Side-chain swaps in a nanobody against a DUF1398 family protein

The target is a DUF1398 family protein from Flavobacterium muglaense.

Target sequence: MFTLEQIKQAYDKVKTETDFTIYINELIALGIKGYDSMVADGRVVYYSNTDYEVSTDKKYDLLAIAPTANKERFIEYLVMHEGGQSDYFTFCEQAAQCGIYKWRIDITEMTCTYITKDGDALIIEKIN

Starting nanobody (the binder), numbered sequentially rather than by an antibody scheme: EVQLVESGGGLVQAGGSLRLSCVASGITKLSDFLAWYRQPPGNERDWVATILDDDTYYADSVKGRFTVSRDNAKNTLYLQMNSLEPEDTATYYCWDVQAKIWGQGTLVTVSS

Backbone model:
């Protein structure tokens, strides 16, 4: 069973953003299938092919998730964030305002899926 | 080394139209997640339009006037700009969001 300490060790190996593949390979070696980034408090939940999961501590005070999704507004924020125009917390605030509950990295599919409170996949993004 | 190359900019009178093109250099394919930005003189870059797979999204200032599209056979992203206004004057950039590659920009000047 993988642990938060092992995940932290994998994360510490990533020195640049171009090394995301190294991070993903380390997670695969631990048996991790993916992880969910929770918008409300910044927790990251790592999961496997089994019922086993492990979660980080919260990263910030609770953000209110808007009850109705706003896909067009979220696309604008997402494109700006990918272009380096917002930091992580600002992006989380914007995602919350647009009704994003979490985003899921699926390592097998190499996708990032932005998911609403109702479980709907609002946006699916391929990862390089 | 991969670069995106925009073309089709120029001087046009208000009410006119232009079509911008963006191609990737060499054999590299454009991703499924592409955007147009613009930078008005003396201002910051503003988002204009995005195409993600087959879905298109537009900034409020250009809705109904601009259309983003792609031709996968030609590996080309387009921006059709109609009913141009002087406020549309800017350098226009294409951006492959997934690949994180910016174009060099093409200048559009709209005169009154």
């Amino acid at each position: 069973m993988f642990t938060l300490e092992q995940i932290k060790q994998a994360y510490d190996k990533v020195k640049t953003e171009t090394d995301f593949t190294i991070y993903i390979n380390e997670l695969i070696a631990l048996g991790i299938k993916g992880y969910d980034s929770m918008v409300a408090d910044g927790r990251v939940v790592y999961y496997s092919n089994t019922d086993y999961e492990v979660s980080t501590d919260k990263k910030y005070d609770l953000l209110a998730i808007a009850p109705t999704a706003n896909k067009e507004r979220f696309i604008e924020y997402l494109v700006m964030h990918e272009g380096g125009q917002s930091d992580y917390f600002t992006f989380c605030e914007q995602a919350a305002q647009c009704g994003i509950y979490k985003w899921r990295i699926d390592i097998t599919e190499m996708t990032c899926t932005y998911i609403t409170k109702d479980g709907d996949a609002l946006i699916i993004e391929k990862i390089n | 080394e991969v670069q995106l190359v925009e073309s089709g900019g120029g001087l046009v009178q208000a009410g006119g139209s232009l079509r911008l093109s963006c191609v990737a250099s060499g054999i590299t394919k454009l991703s499924d997640f592409l955007a147009w930005y613009r930078q008005p003189p003396g201002n910051e870059r503003d988002w204009v339009a995005t195409i993600l797979d087959d879905d298109t999204y537009y900034a409020d200032s250009v809705k109904g006037r601009f259309t983003v599209s792609r031709d996968n056979a030609k590996n080309t992203l387009y921006l059709q700009m109609n009913s141009l206004e002087p406020e549309d004057t800017a350098t226009y950039y294409c951006w492959d969001v997934q690949a994180k590659i910016w174009g060099q920009g093409t200048l559009v000047t709209v005169s009154s």

All structures and outcomes here are computed predictions about the binding interface, not measurements.

Step 1. Problem: Binder Gln98, in CDR3, rests against target Lys126 and Asn128 and hydrogen-bonds to the latter. Is Gln98→Asn predicted to harm or help the complex? Solution: It is very harmful, so the starting design remains the parent, the best design so far. Asn98 only grazes Asn128, probably because it is too short, and binder Tyr37 loses its hydrogen bond to target Gln85.

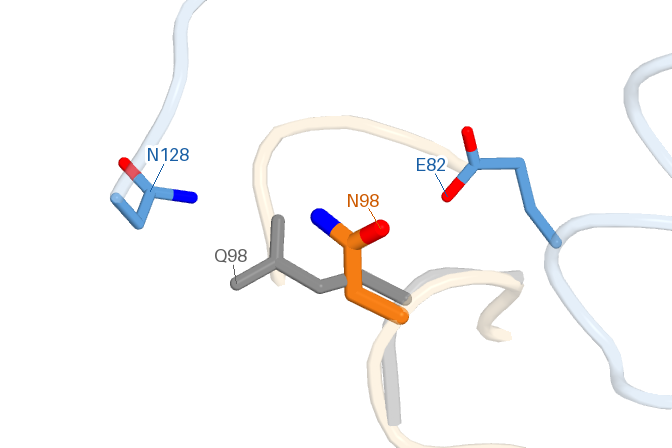
Gln98→Asn near target Glu82 and Asn128, with the old binder overlaid on the new pose (old side chain gray, new orange, target residues blue). The close-ups each come from a single predicted structure, whose polar contacts are dashed; the description keeps to bonds found in a majority of the models.

Step 2. Problem: Binder Tyr57, in CDR2, lies against target Lys71, Glu72 and Ile75 and hydrogen-bonds to Lys71. Gain, loss or no change from Tyr57→Leu? Solution: A large predicted loss, and the parent stays. The variant cannot be placed reliably on the target. Leucine cannot make tyrosine's side-chain hydrogen bond, which may matter in this parent.

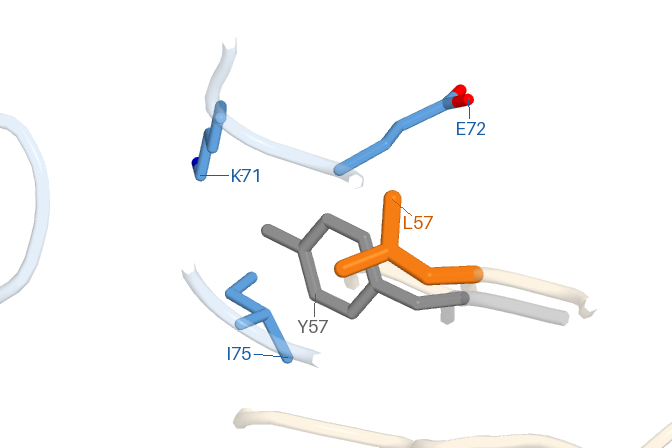
Tyr57→Leu with target Lys71, Glu72 and Ile75.

Step 3. Problem: Binder Tyr57 has those same contacts, while Ala99 in CDR3 brushes target Asn128. Is predicted binding preserved with Tyr57→Asp plus Ala99→Pro? Solution: No, it is greatly reduced, and both are dropped. No dependable pose emerges. Aspartate might repel target Glu72, or proline might distort CDR3, but their effects cannot be separated.

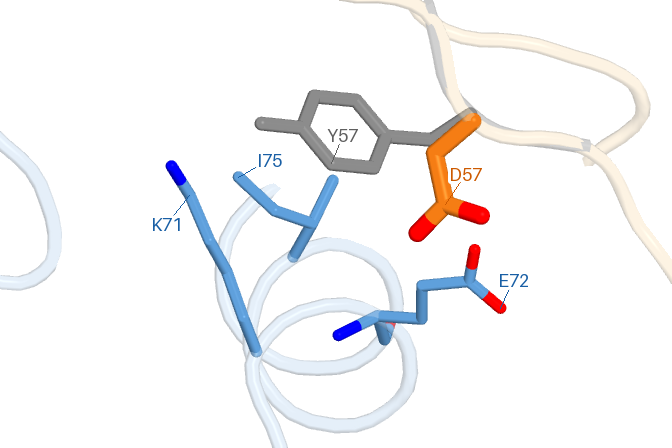
Tyr57→Asp overlaid on the parent's pose, with target Lys71, Glu72 and Ile75.

Step 4. Problem: Binder Leu52, in CDR2, only skims target Ile75, Ile123 and Ile124. Is Leu52→Phe harmful or helpful? Solution: Helpful in the prediction, and the variant becomes the parent. Phe52 settles against Ile123, suggesting that the larger ring reaches this hydrophobic strand residue more easily in this setting.

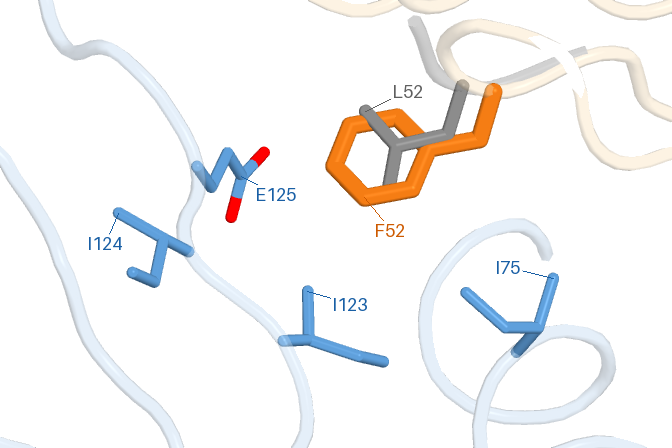
Leu52→Phe with target Ile75, Ile123, Ile124 and Glu125.

Step 5. Problem: Binder Thr50, in CDR2, sits against the target's helical residues Ile75 and Val79. Gain, loss or no change from Thr50→Met? Solution: A large computed loss, so threonine stays. The pose becomes uncertain, perhaps because a long side chain has no room so close to the helix.

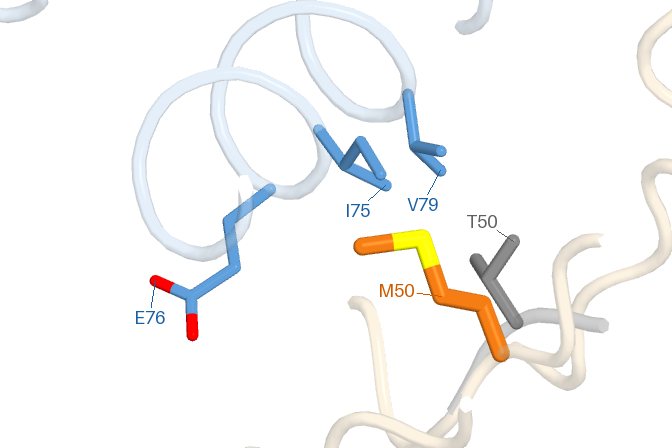
Thr50→Met with target Ile75, Glu76 and Val79.

Step 6. Problem: Binder Thr50 still touches target Ile75 and Val79. Is predicted binding preserved in the Thr50→Val variant? Solution: Preserved and improved, and the swap is kept. Val50 contacts Val79. Binder Phe52 gains target Ile75, and binder Asp46 replaces Arg45 in hydrogen-bonding to target Gln85, though binder Tyr37 leaves Val79. Valine keeps threonine's shape with a methyl in place of the hydroxyl, which probably suits this nonpolar patch.

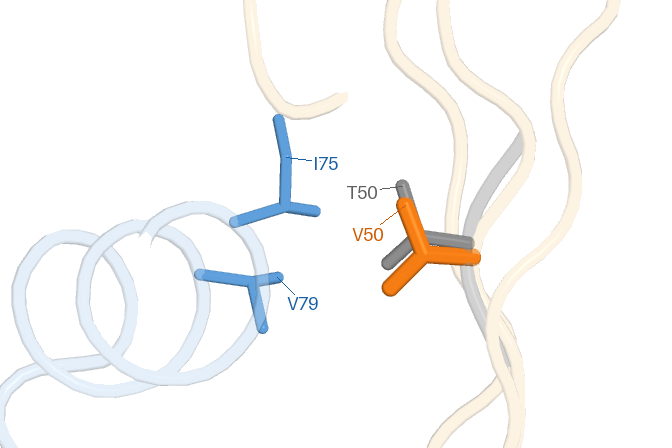
Thr50→Val with target Ile75 and Val79.

Step 7. Problem: Binder Val50 touches target Val79, and binder Gln98 now leans only on target Lys126. Is Val50→Thr with Gln98→Tyr harmful or helpful? Solution: Very harmful, as modelled, and neither is kept. There is no trustworthy pose to inspect. Threonine undoes the previous gain, and the bulky tyrosine may add a cost of its own.

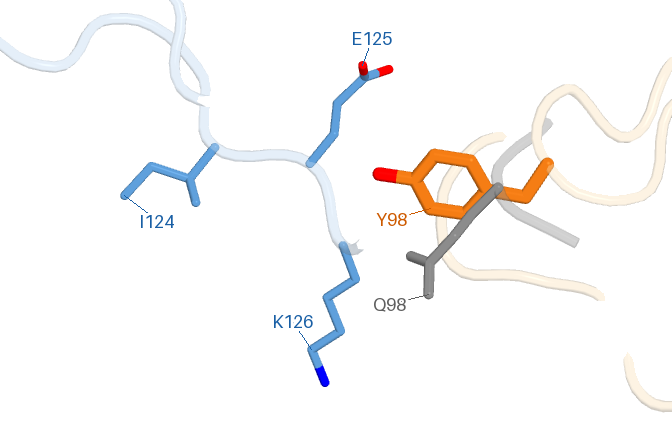
Gln98→Tyr with target Ile124, Glu125 and Lys126.

Step 8. Problem: Binder Phe33, in CDR1, nestles against target Leu78, Val79 and Glu125. Gain, loss or no change from Phe33→Arg? Solution: A large predicted loss, and the parent stands. Arg33 forms a salt bridge with Glu125 but gives up Leu78 and Val79, and the binder's hydrogen bonds to target Gln85 disappear. A charge pair apparently cannot replace the ring's hydrophobic packing, even with binder Phe52 picking up both abandoned residues.

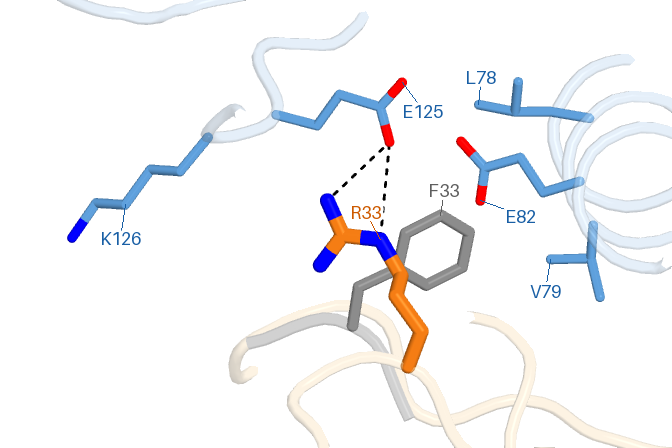
Phe33→Arg with target Leu78, Val79, Glu82, Glu125 and Lys126.

Step 9. Problem: Binder Gln98 rests on target Lys126. Is predicted binding preserved with Gln98→Asp? Solution: No, it is reduced, so glutamine stays. Asp98 lies close to target Glu82 and Glu125, where repulsion between negative charges is the likely penalty.

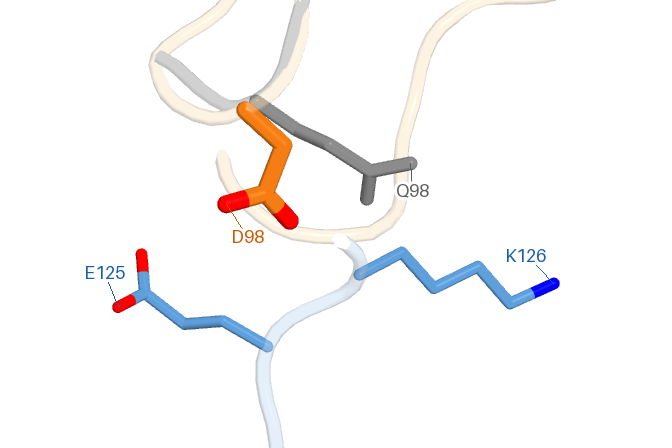
Gln98→Asp with target Glu125 and Lys126.

Step 10. Problem: Binder Phe33 spans target Leu78, Val79 and Glu125. Is Phe33→Asn harmful or helpful? Solution: It is predicted to be very harmful and is discarded. Asn33 merely brushes Glu125, binder Trp95 loses Val79, and the hydrogen bonds to target Gln85 go again. A small polar side chain seems unable to cover this hydrophobic surface.

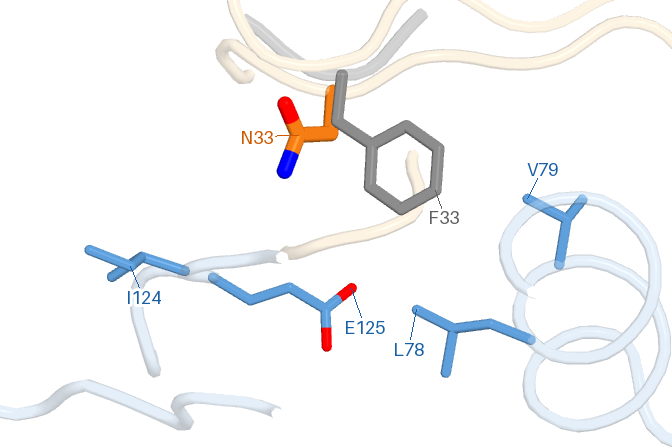
Phe33→Asn with target Leu78, Val79, Ile124 and Glu125.

Step 11. Problem: Binder Tyr57 now touches target Glu72 and Ile75, and Lys100 in CDR3 forms a salt bridge with target Glu82. Gain, loss or no change from Tyr57→Leu plus Lys100→Arg? Solution: Essentially no predicted change, so the parent is retained. Leu57 keeps both contacts, and Arg100 pairs with target Glu17 as well as Glu82. Leucine may cost less than in step 2 because this parent already lacks the hydrogen bond to target Lys71, or arginine may offset a loss.

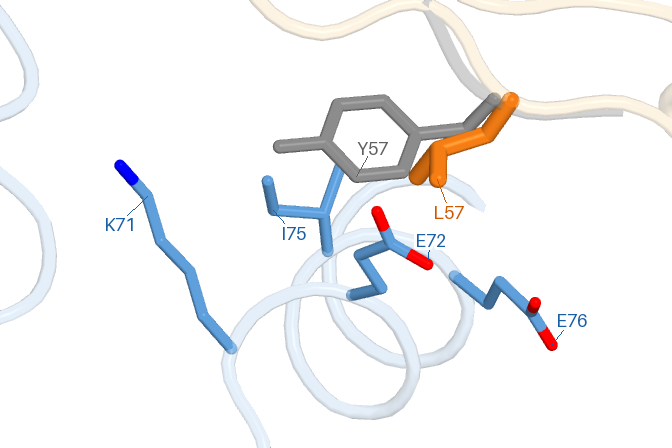
Tyr57→Leu with target Lys71, Glu72, Ile75 and Glu76.

Step 12. Problem: Binder Phe33 contacts target Leu78, Val79 and Glu125, and binder Gln98 contacts target Lys126. Is predicted binding preserved with Phe33→Tyr plus Gln98→Trp? Solution: No, it falls sharply, and both are dropped. The binder's placement is unreliable. A hydroxyl on the hydrophobic patch or crowding by tryptophan could be responsible, but neither swap is tested alone.

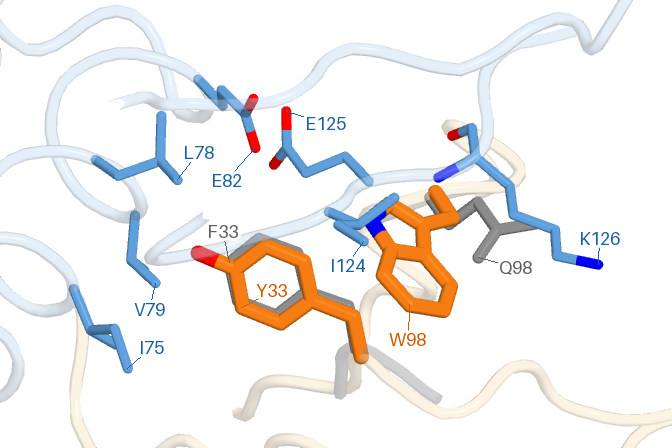
Phe33→Tyr and Gln98→Trp with target residues including Leu78, Val79, Glu125 and Lys126.

Step 13. Problem: Binder Ala35, in CDR1, only just reaches target Val79. Is Ala35→Pro harmful or helpful? Solution: Very harmful in the model, so alanine stays. Pro35 presses on Val79, and binder Tyr37 trades target Gln85 for Val79 and Gly83. Binder Phe33 and Trp95 lose target Glu125 and Val79, respectively. Proline's rigid backbone may unsettle the surrounding aromatic residues.

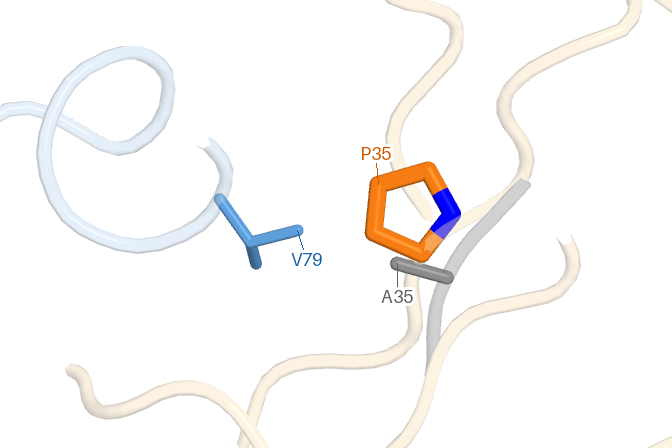
Ala35→Pro with target Val79.

Step 14. Problem: Binder Trp95, in CDR3, covers target Val79, Glu82 and Gly83. Gain, loss or no change from Trp95→Ser? Solution: A large computed loss, and the parent stands. Ser95 makes no lasting contact. Binder Tyr37 and Trp102 now touch Gly83, but Tyr37 loses its bond to target Gln85. Glycine leaves an open spot on the helix that serine is probably too small to fill.

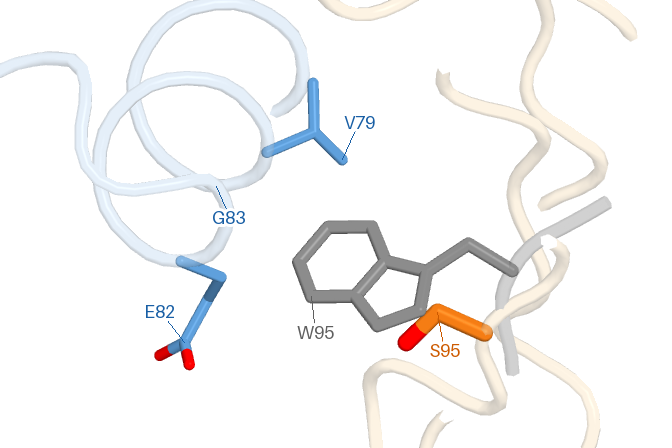
Trp95→Ser with target Val79, Glu82 and Gly83.

Step 15. Problem: Binder Trp95 again starts on target Val79, Glu82 and Gly83. Is predicted binding preserved with Trp95→Phe? Solution: Yes, essentially preserved, though the parent keeps tryptophan. Phe95 holds Glu82 and Gly83, and binder Trp102 joins it at Gly83, while binder Lys29 nears the like-charged target Lys126. Set beside serine, this suggests that an aromatic ring supplies most of what the position needs.

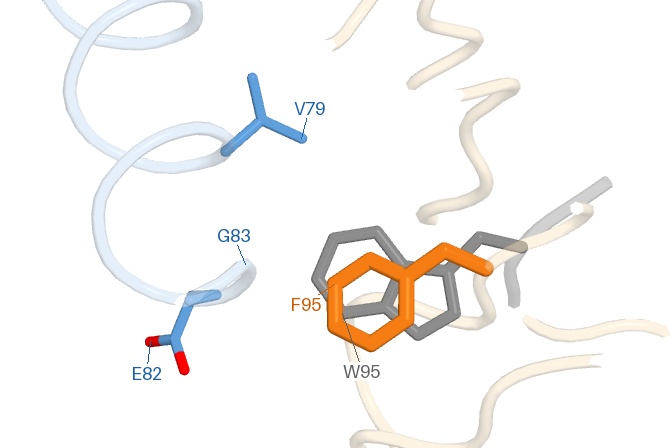
Trp95→Phe with target Val79, Glu82 and Gly83.

Step 16. Problem: Binder Phe52 touches target Ile75 and Ile123, and binder Tyr57 touches target Glu72 and Ile75. Is Phe52→Leu with Tyr57→Val harmful or helpful? Solution: Helpful, by prediction, and both enter the parent. Leu52 keeps both isoleucine contacts, Val57 adds target Glu76 to tyrosine's partners, and binder Asp55 gains Ile75. The smaller pair may let CDR2 sit closer to the helix. Neither swap can be credited alone, but phenylalanine's advantage in step 4 may depend on its neighbours.

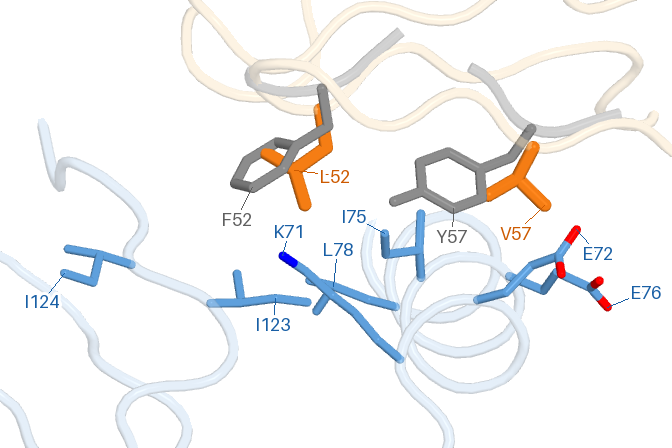
Phe52→Leu and Tyr57→Val with target residues including Glu72, Ile75, Glu76 and Ile123.

Step 17. Problem: In this parent, binder Gln98 lies against target Lys126 and has a backbone hydrogen bond with target Asn128. Gain, loss or no change from Gln98→Met? Solution: A predicted loss, so glutamine stays. Met98 only grazes target Glu82, Glu125 and Lys126, and the Asn128 bond is gone, as is binder Tyr37's bond to target Gln85. Similar length without the polar amide seems insufficient.

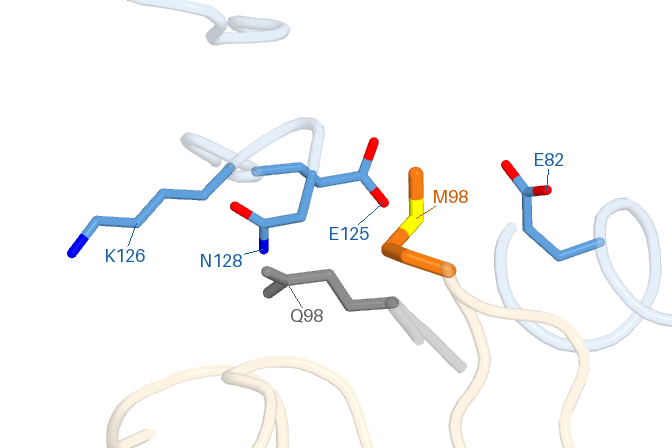
Gln98→Met with target Glu82, Glu125, Lys126 and Asn128.

Step 18. Problem: Binder Gln98 still meets target Lys126 and Asn128. Is predicted binding preserved when Gln98→Asp is made in this parent? Solution: No, it is reduced, and the swap is dropped. Asp98 sits near target Glu125, pointing to the same repulsion as in step 9.

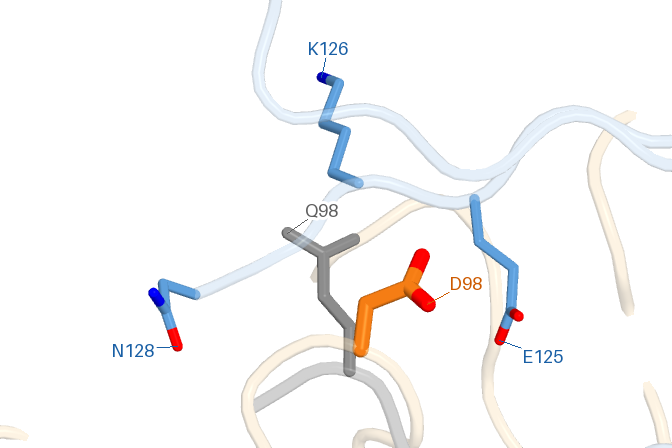
Gln98→Asp with target Glu125, Lys126 and Asn128.

Step 19. Problem: Binder Val50 fits against target Ile75 and Val79. Is Val50→Tyr harmful or helpful? Solution: Very harmful in the prediction, so valine stays. No reliable pose is found. As with methionine, the side chain is probably too large for the space.

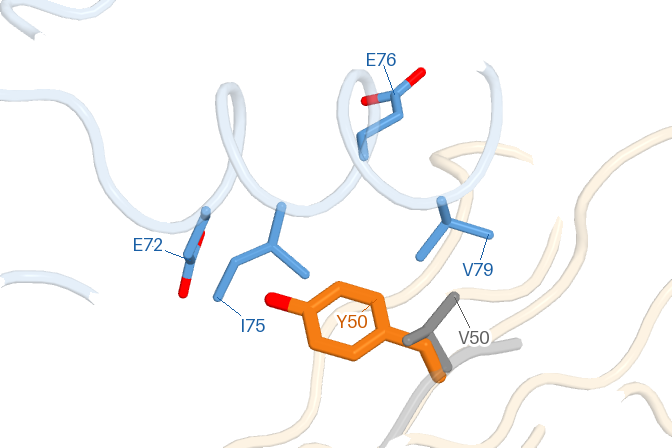
Val50→Tyr with target Glu72, Ile75, Glu76 and Val79.

The best design overall comes from step 16. It carries Thr50→Val and Tyr57→Val, with position 52 back at its original leucine. It is predicted to be far better than the start, and its interface is modelled with confidence.

Final sequence: EVQLVESGGGLVQAGGSLRLSCVASGITKLSDFLAWYRQPPGNERDWVAVILDDDTVYADSVKGRFTVSRDNAKNTLYLQMNSLEPEDTATYYCWDVQAKIWGQGTLVTVSS

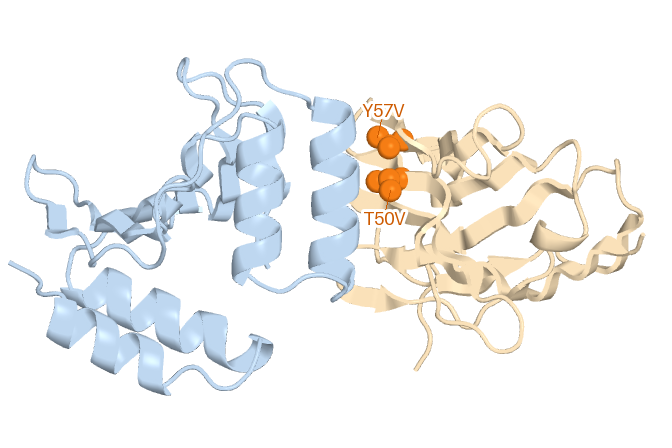
The final complex, with the target pale blue, the binder pale orange and side chains that differ from the start as orange spheres.

The predictions favor a binder that covers the target's helical Ile75, Leu78, Val79 and Gly83 with well-fitted hydrophobic side chains. On the binder, that means phenylalanine at 33, tryptophan or phenylalanine at 95, and a compact valine at 50. Leucine at 52, reaching target Ile123, does well when paired with valine at 57, and framework Trp47 adds contact with target Glu76, Val79 and Met80.

Around this core, the favored design is polar. Binder Gln98 meets target Lys126 and Asn128, and no variant replacing it does as well. Binder Asp55 pairs with target Lys71, binder Lys100 pairs with target Glu17 and Glu82, and framework Tyr37 and Asp46 hydrogen-bond to target Gln85, although no step isolates these residues. The predictions argue against long or bulky side chains at binder position 50, charged or small polar ones at 33, a small one at 95, proline at 35, and a shortened, nonpolar or acidic one at 98.